Editing an antibody Fv against RhaR

The binder covers a largely helical surface of RhaR, an HTH-type transcriptional activator from Pseudomonas, where acidic side chains and arginines lie among leucines and short loops. Structures and effects on binding are both modeled estimates, and neither has been tested by experiment.

Target: MAYSQQNAARATVTPTPKKNAGGLSPQRERLVKQLILERLGETLEVTELANACSLSRSHFSRAFKCSTGLSPQEWIREQRINRAKLLIQHTDLSLTQISLECGFCDQAHFCHMFTRSEGINPFAWRCRTVRAISHATR

Starting Fv: VH: EVQLVQSGAEVKKPGASVKVSCKASGYLFTLYRIYWVRQAPGQGLEWIGEISPYFLSTNFNEKFKSRATLTVDTSTSTAYLELSSLRSEDTAVYYCARRSMTEYWGQGTLVTVSS VL: DIQMTQSPSSLSASVGDRVTITCKASQNIGNNGAWFQQKPGKAPKGLIRSATTLQSGVPSRFSGSGSGTDFTLTISSLQPEDFATYYCQQRYLNSLTFGQGTKVEIK

A model of the two together, with the target as the first chain:
Amino acid sequence: MAYSQQNAARATVTPTPKKNAGGLSPQRERLVKQLILERLGETLEVTELANACSLSRSHFSRAFKCSTGLSPQEWIREQRINRAKLLIQHTDLSLTQISLECGFCDQAHFCHMFTRSEGINPFAWRCRTVRAISHATR
Amino acid sequence: EVQLVQSGAEVKKPGASVKVSCKASGYLFTLYRIYWVRQAPGQGLEWIGEISPYFLSTNFNEKFKSRATLTVDTSTSTAYLELSSLRSEDTAVYYCARRSMTEYWGQGTLVTVSS
Amino acid sequence: DIQMTQSPSSLSASVGDRVTITCKASQNIGNNGAWFQQKPGKAPKGLIRSATTLQSGVPSRFSGSGSGTDFTLTISSLQPEDFATYYCQQRYLNSLTFGQGTKVEIK
């Protein structure tokens, strides 16, 4: 409650990005992030996202990176990895099923991207997660 | 396994409302949009709208926007379609489907509107 | 409000025939086309997603092609179980639209 007022003196590090020449409006940013999060398991073209914002592909990509710090494709991959971690933690789906549900073209690509993101492969990551949750595995 | 199980057939009079349920199982309900489709006798498939269980956001076919309501109950993993001000041309089989790479459909719910 | 214009509306074919069904979108939808099969009294069954990708468990005699506005479903050698109604669908962004359907009948 009173926490937000303690950061007023540091408002130059703005939590809401100011409208500069390259950024997305808050409305467009919400729209496109929601669209990405709801479509992770599908093929999702950057041109489609740009069209949803009524921007050209090049303008959209630059504005998205300005607003989020990541290109649209980098941001999508990050969300797909986050989705995969969620499915590993909360379901018994195979890694093949998880890669498909998260929109990766194949398990090999999924494993490479996951390892790059998390530092260990998804099989090892799952084993670590299962061990942390339960000792009932015999 | 993923399943979508819909409520049973309904018979309604013109001007009434109907509420069709779609109970999901076998997956994380909030991760996928649910969309609704109907099919009148001898006719093609017609999209009604869709809902995100996570964001609670909806998109509608303009034809239905004023009469259709889409809701979810995440505690029971159930999606609902409510259609109001029913007319005889609303007689159809109503389907729910999960919007995803792998297609899963409910079994359909026949709604008959007759006086 | 994207229209999907499907043709033909019906066709008669024999077992073993090559069947081609086409669908035209009113605007560019990239690869956001899908194809469904429906038999009487049953829910639709997905055949093709993302314009060209075969759904799990669908026989390899089914194929999809196209992108943008023009999409094609091909059955390379029609089997007795393939007599059904086929629908194209677009799922571009926040809308869905089905084609009118193509009834494939035994000749």

Numbering is sequential along each chain. Residues marked HC (heavy chain) or LC (light chain) belong to the antibody, and all others to RhaR. Each design is built on and compared with the template, the best design so far.

Design 1 combines HC p.Ser52Arg and HC p.Arg99Lys and is predicted to bind far worse. In the template, HC Ser52 in CDR-H2 hydrogen-bonds to Glu38, and HC Arg99 in CDR-H3 forms a salt bridge with Glu42. Arginine may be too long for the serine's place, but no reliable pose emerges to check this.

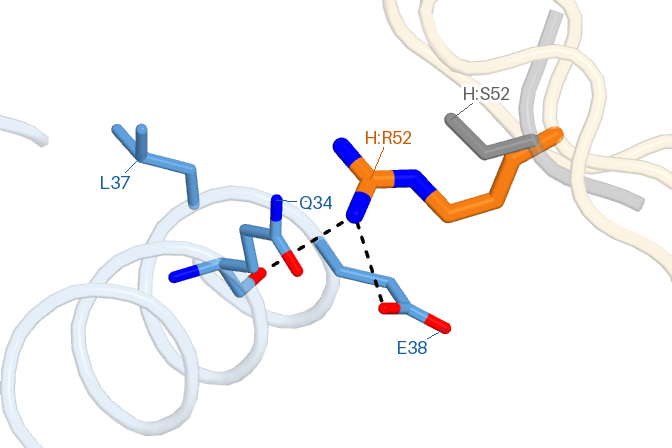
HC p.Ser52Arg beside Gln34, Leu37 and Glu38, with the old side chain gray, the new one orange and the target blue. The close-ups each come from a single predicted structure, whose polar contacts are dashed; the text follows the consensus of the predictions, so the two can differ.

Design 2, HC p.Arg99Lys with LC p.Leu93Tyr, is a much poorer predicted binder. LC Leu93 in CDR-L3 rests against Glu48 and Ala52, where a ring may not fit. Lysine keeps the charge of HC Arg99 but loses its forked hydrogen-bonding group. The pose is uncertain, and either edit could be responsible.

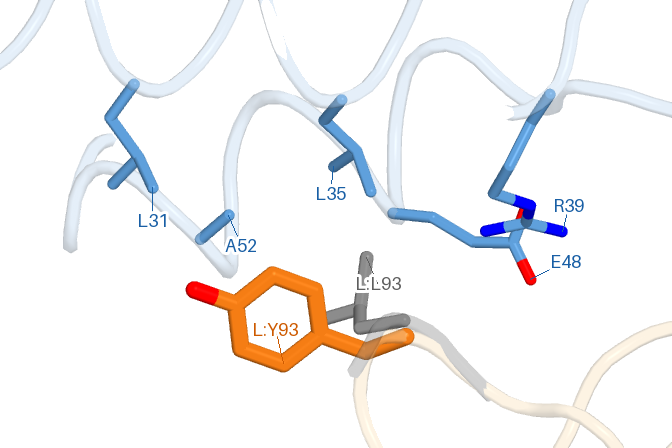
LC p.Leu93Tyr near Arg39, Glu48 and Ala52.

Design 3 pairs HC p.Leu28Asn with HC p.Tyr32Phe in CDR-H1 and is predicted to bind much worse. The edits put a polar amide where leucine lies against Leu87, His90 and Thr91, and remove tyrosine's hydrogen bond to Glu101. The model cannot place this Fv with confidence.

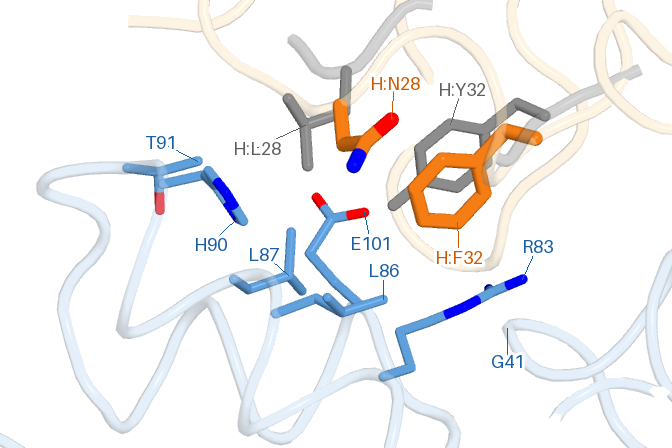
HC p.Leu28Asn and HC p.Tyr32Phe with Leu87, His90, Thr91 and Glu101.

With HC p.Leu28Tyr and HC p.Phe55Glu, design 4 is a far poorer predicted binder. HC Phe55 in CDR-H2 covers Gln34 and Glu38, so glutamate there plausibly trades packing for repulsion. The extra bulk beside Leu87 may also matter, though the placement is too uncertain to tell.

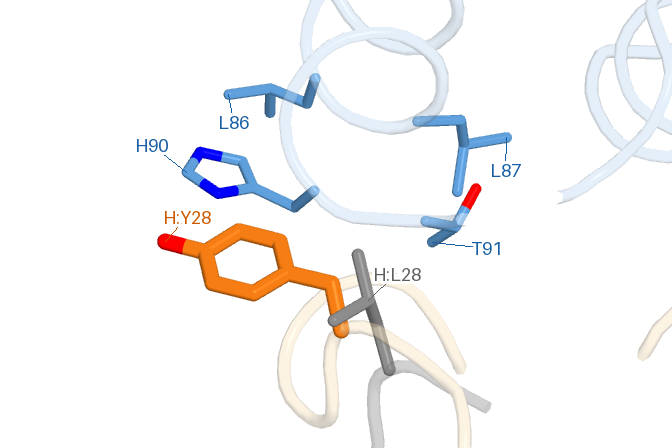
HC p.Leu28Tyr near Leu87, His90 and Thr91.

Design 5 carries HC p.Phe55Tyr and HC p.Ser100Lys and is predicted to bind far worse. The ring by Glu38 gains a hydroxyl, and a CDR-H3 serine that only grazes Glu42 becomes long and positive. Despite that apparent charge match, no dependable complex forms, and the cause stays open.

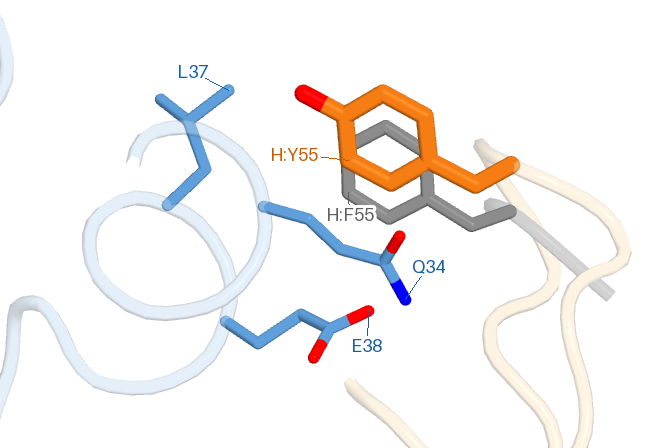
HC p.Phe55Tyr beside Gln34, Leu37 and Glu38.

HC p.Met101Asn and LC p.Arg91Leu make design 6 a much poorer predicted binder. The CDR-H3 methionine sits against Gly41, while the CDR-L3 arginine only brushes Arg39 and Glu42. Losing positive charge near that glutamate could hurt, but the unresolved pose offers no confirmation.

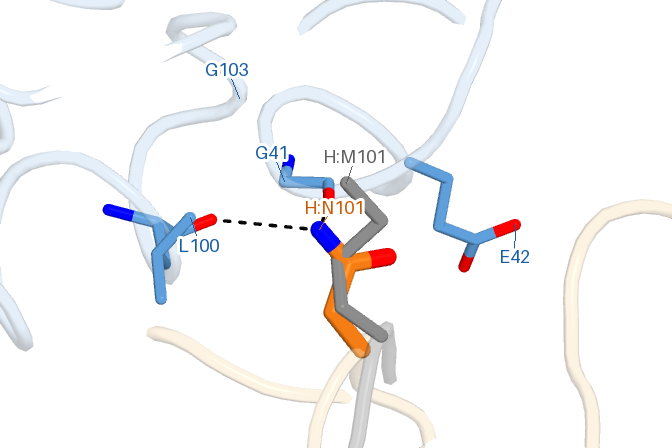
HC p.Met101Asn among Gly41, Glu42, Leu100 and Gly103.

Design 7, HC p.Arg99Tyr plus LC p.Ile29Arg, is predicted to bind worse. Tyrosine cannot keep the salt bridge to Glu42. The CDR-L1 isoleucine hardly reaches Glu48 and may mainly support its own loop. Where the new side chains settle is unclear.

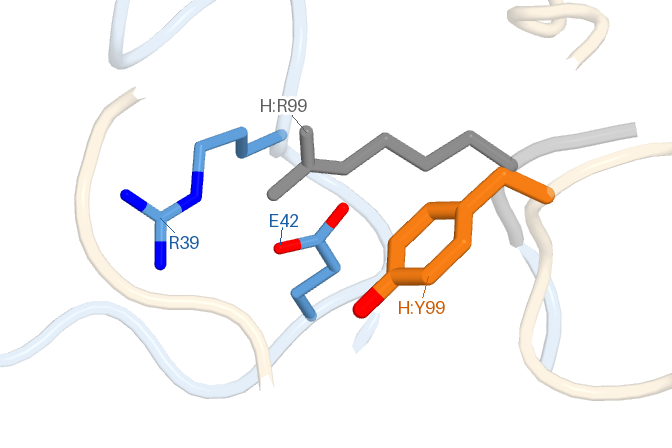
HC p.Arg99Tyr near Arg39 and Glu42.

Design 8 introduces HC p.Ser100Gly and LC p.Asn32Lys and is predicted to bind better. LC Asn32 in CDR-L1 hydrogen-bonds to Arg39 and Glu48. Lysine instead lies along Glu48, forms a salt bridge with it and hydrogen-bonds to the Thr43 backbone. HC Gly100 only skims Gly41 and Glu42, while neighboring HC Arg99 gains packing on Glu42. The new charge pair is an appealing explanation, though glycine may contribute. Both edits enter the template.

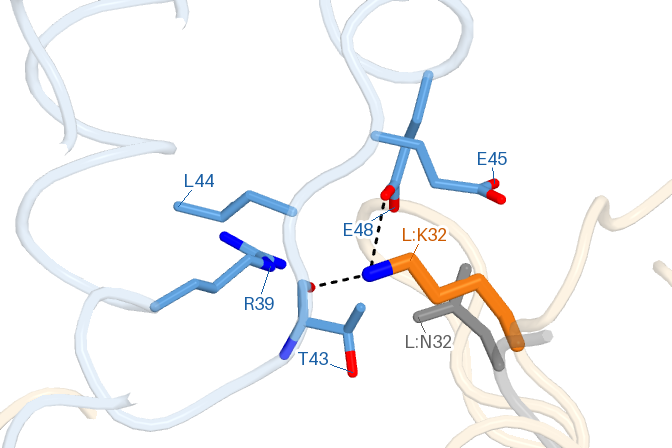
LC p.Asn32Lys with Arg39, Thr43, Glu45 and Glu48.

Design 9, with HC p.Tyr32Lys and LC p.Leu93Asn, is a far poorer predicted binder. It gives up a ring lying on Glu101 and a leucine lying on Glu48 and Ala52. No trustworthy pose results; polar side chains may be unable to replace those surfaces, even with a charge that suits Glu101.

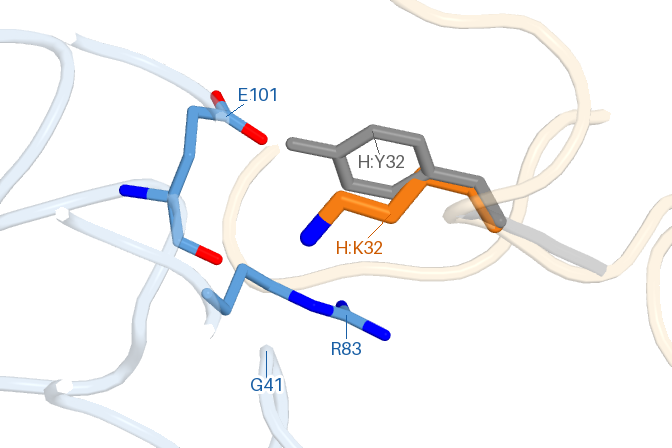
HC p.Tyr32Lys, laid onto the template's pose, near Gly41, Arg83 and Glu101.

The single edit HC p.Leu31Trp makes design 10 a far better predicted binder. This CDR-H1 leucine contacts Arg83 and Leu87. Tryptophan keeps both, along with the backbone hydrogen bond to Arg83, and also reaches Leu86, so its broad ring probably buries more of this nonpolar patch. HC Tyr32 gains contact with Gly41 and the Glu101 backbone. The gain comes despite losing the HC Arg33 salt bridge to Glu38 and the HC Ser57 hydrogen bond to Gln34. This becomes the template.

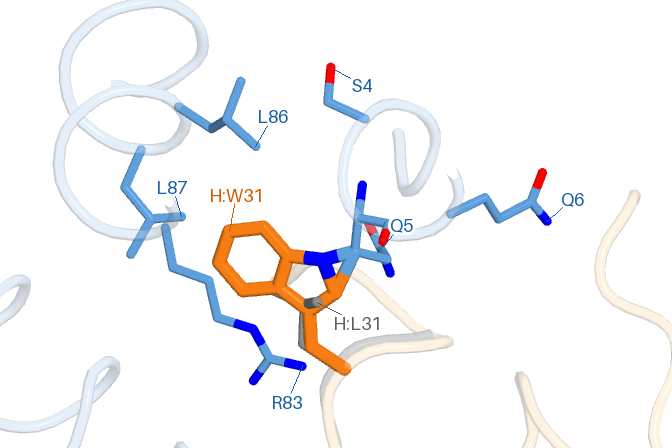
HC p.Leu31Trp with Arg83, Leu86 and Leu87, the old binder laid onto the new pose.

Design 11 combines HC p.Phe55Leu and LC p.Asn94Arg and is predicted to bind much worse. Leucine offers less surface than the ring now spanning Gln34, Leu37 and Glu38. LC Asn94 in CDR-L3 hydrogen-bonds to Arg39, which arginine would probably repel. Without a credible pose, both explanations remain inferences.

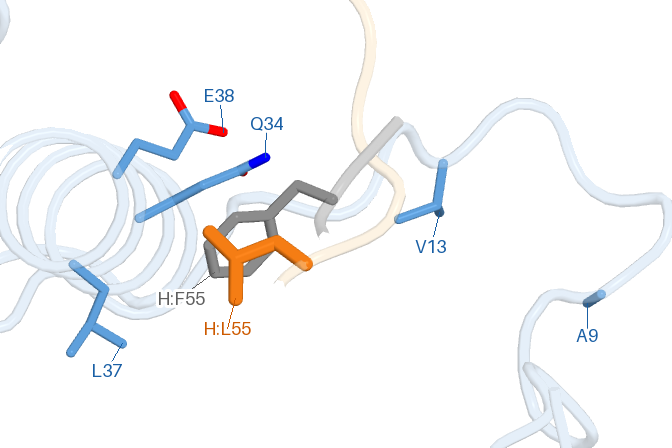
HC p.Phe55Leu beside Gln34, Leu37 and Glu38.

Design 12 makes HC p.Met101Asn alone, and predicted binding is about the same. Asparagine keeps the main-chain hydrogen bond with Gly41 and contact with Leu100 and Gly103. It exchanges packing on Glu42 and Thr43 for hydrogen bonds to the Leu100 and Phe104 backbones, apparently an even trade. This casts suspicion on LC p.Arg91Leu in design 6, although the template differed then. Methionine stays.

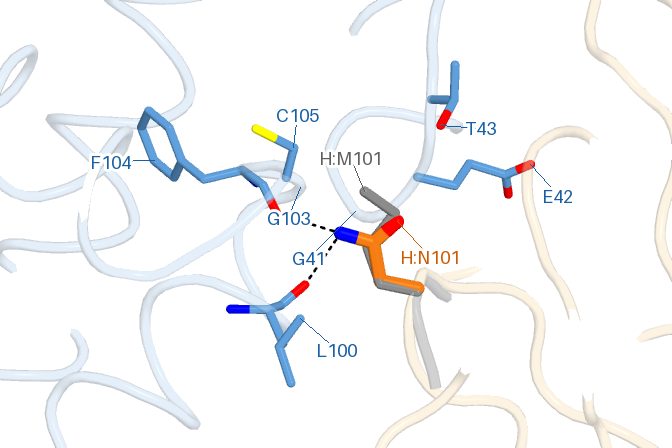
HC p.Met101Asn among Gly41, Leu100, Gly103 and Phe104.

Design 13, HC p.Tyr32Ile with LC p.Leu93Thr, is predicted to bind far worse. Isoleucine scarcely reaches Glu101, and threonine loses leucine's packing on Glu48 and Ala52 and its backbone hydrogen bonds to Arg39 and Glu48. The Fv shifts, and HC Trp31 leaves Leu87. These shorter, beta-branched side chains may fill their sites poorly.

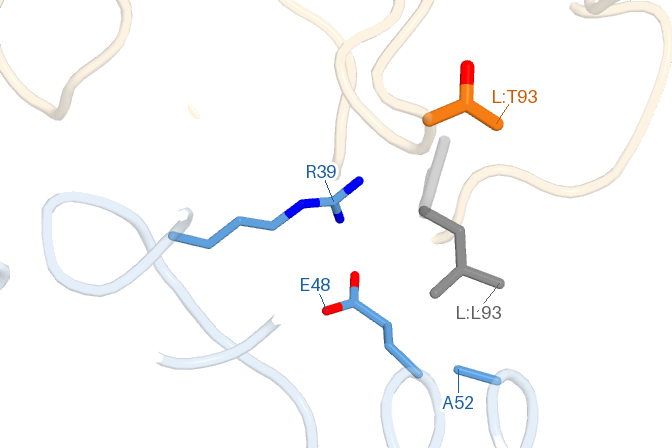
LC p.Leu93Thr near Arg39, Glu48 and Ala52.

HC p.Tyr32Phe and LC p.Gly30Leu make design 14 a better predicted binder. Phenylalanine loses the hydrogen bonds to Glu101 but still lies on it and on Gly41, suggesting that the ring matters more than the hydroxyl. In CDR-L1, leucine meets Thr47 and Glu48 where glycine had no lasting contact. That added surface may explain the gain, though neither edit is isolated. In hindsight, HC p.Leu28Asn looks the likelier problem in design 3. Both new edits are carried forward.

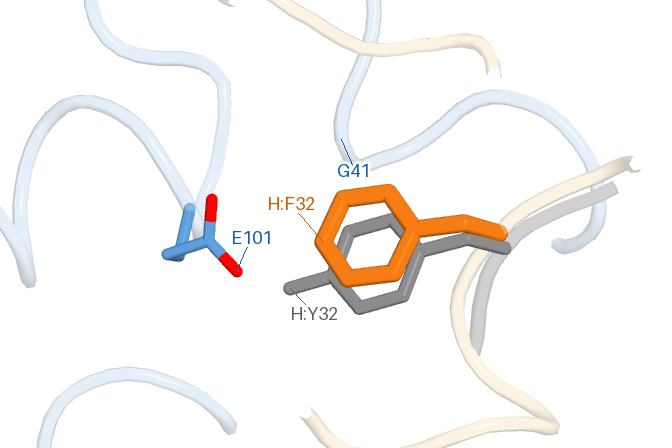
HC p.Tyr32Phe against Gly41 and Glu101.

Design 15 pairs HC p.Trp31Asp with LC p.Arg49Gln and is predicted to bind worse. Aspartate gains a salt bridge to Arg83 but abandons Leu86 and Leu87, while the LC framework edit removes a faint contact with Cys105. As in design 10, covering the leucines seems valuable, though the framework edit may share the cost.

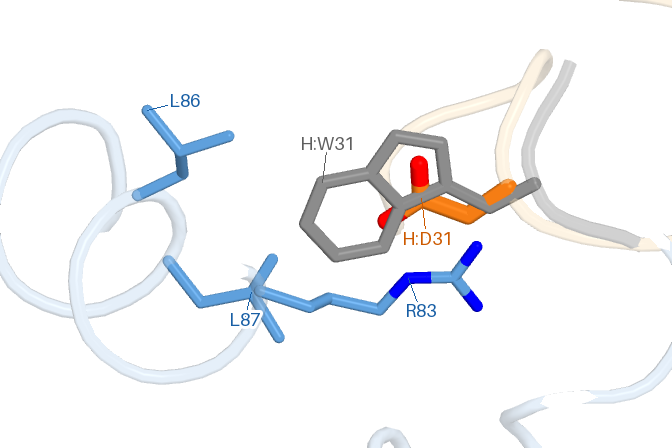
HC p.Trp31Asp beside Arg83, Leu86 and Leu87.

With LC p.Ser50Gly, design 16 is predicted to bind about as well as the template. The CDR-L2 hydrogen bond to Thr43 disappears without replacement, which suggests it contributes little. Serine is retained.

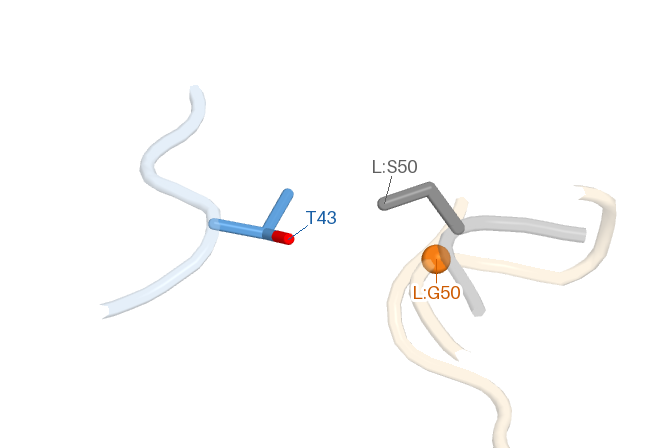
LC p.Ser50Gly next to Thr43.

The best overall is design 14, a far better predicted binder than the starting Fv, with a confidently modeled interface. It carries HC p.Leu31Trp, HC p.Tyr32Phe, HC p.Ser100Gly, LC p.Gly30Leu and LC p.Asn32Lys.

Final Fv: VH: EVQLVQSGAEVKKPGASVKVSCKASGYLFTWFRIYWVRQAPGQGLEWIGEISPYFLSTNFNEKFKSRATLTVDTSTSTAYLELSSLRSEDTAVYYCARRGMTEYWGQGTLVTVSS VL: DIQMTQSPSSLSASVGDRVTITCKASQNILNKGAWFQQKPGKAPKGLIRSATTLQSGVPSRFSGSGSGTDFTLTISSLQPEDFATYYCQQRYLNSLTFGQGTKVEIK

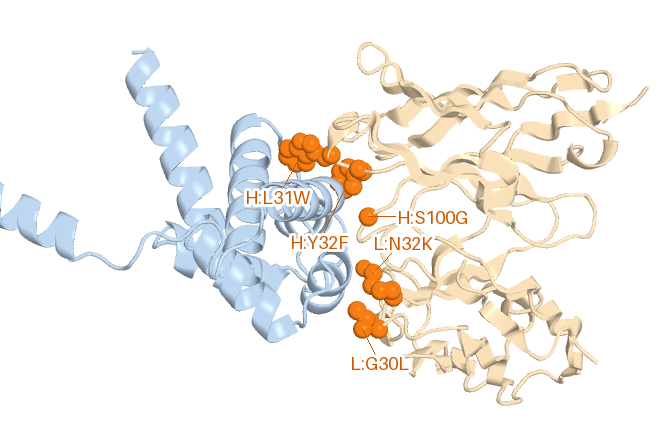
The final complex, with RhaR pale blue, the Fv pale orange and side chains that differ from the start as orange spheres.

On this target, the predictions most clearly favor a large aromatic at HC 31, covering Arg83, Leu86 and Leu87. Paired edits also support an aromatic ring at HC 32 against Gly41 and Glu101, glycine at HC 100, and leucine at LC 30 with lysine at LC 32 around Glu48. HC 101 accepts methionine or asparagine, and LC 50 serine or glycine.

The predictions also favor keeping HC Leu28 on Leu87, HC Phe55 over Gln34, Leu37 and Glu38, HC Arg99 paired with Glu42, and LC Leu93 on Glu48 and Ala52, although each was only ever changed alongside another residue. They argue against shrinking well-seated hydrophobic side chains at these sites or giving up their packing for a nominal charge match.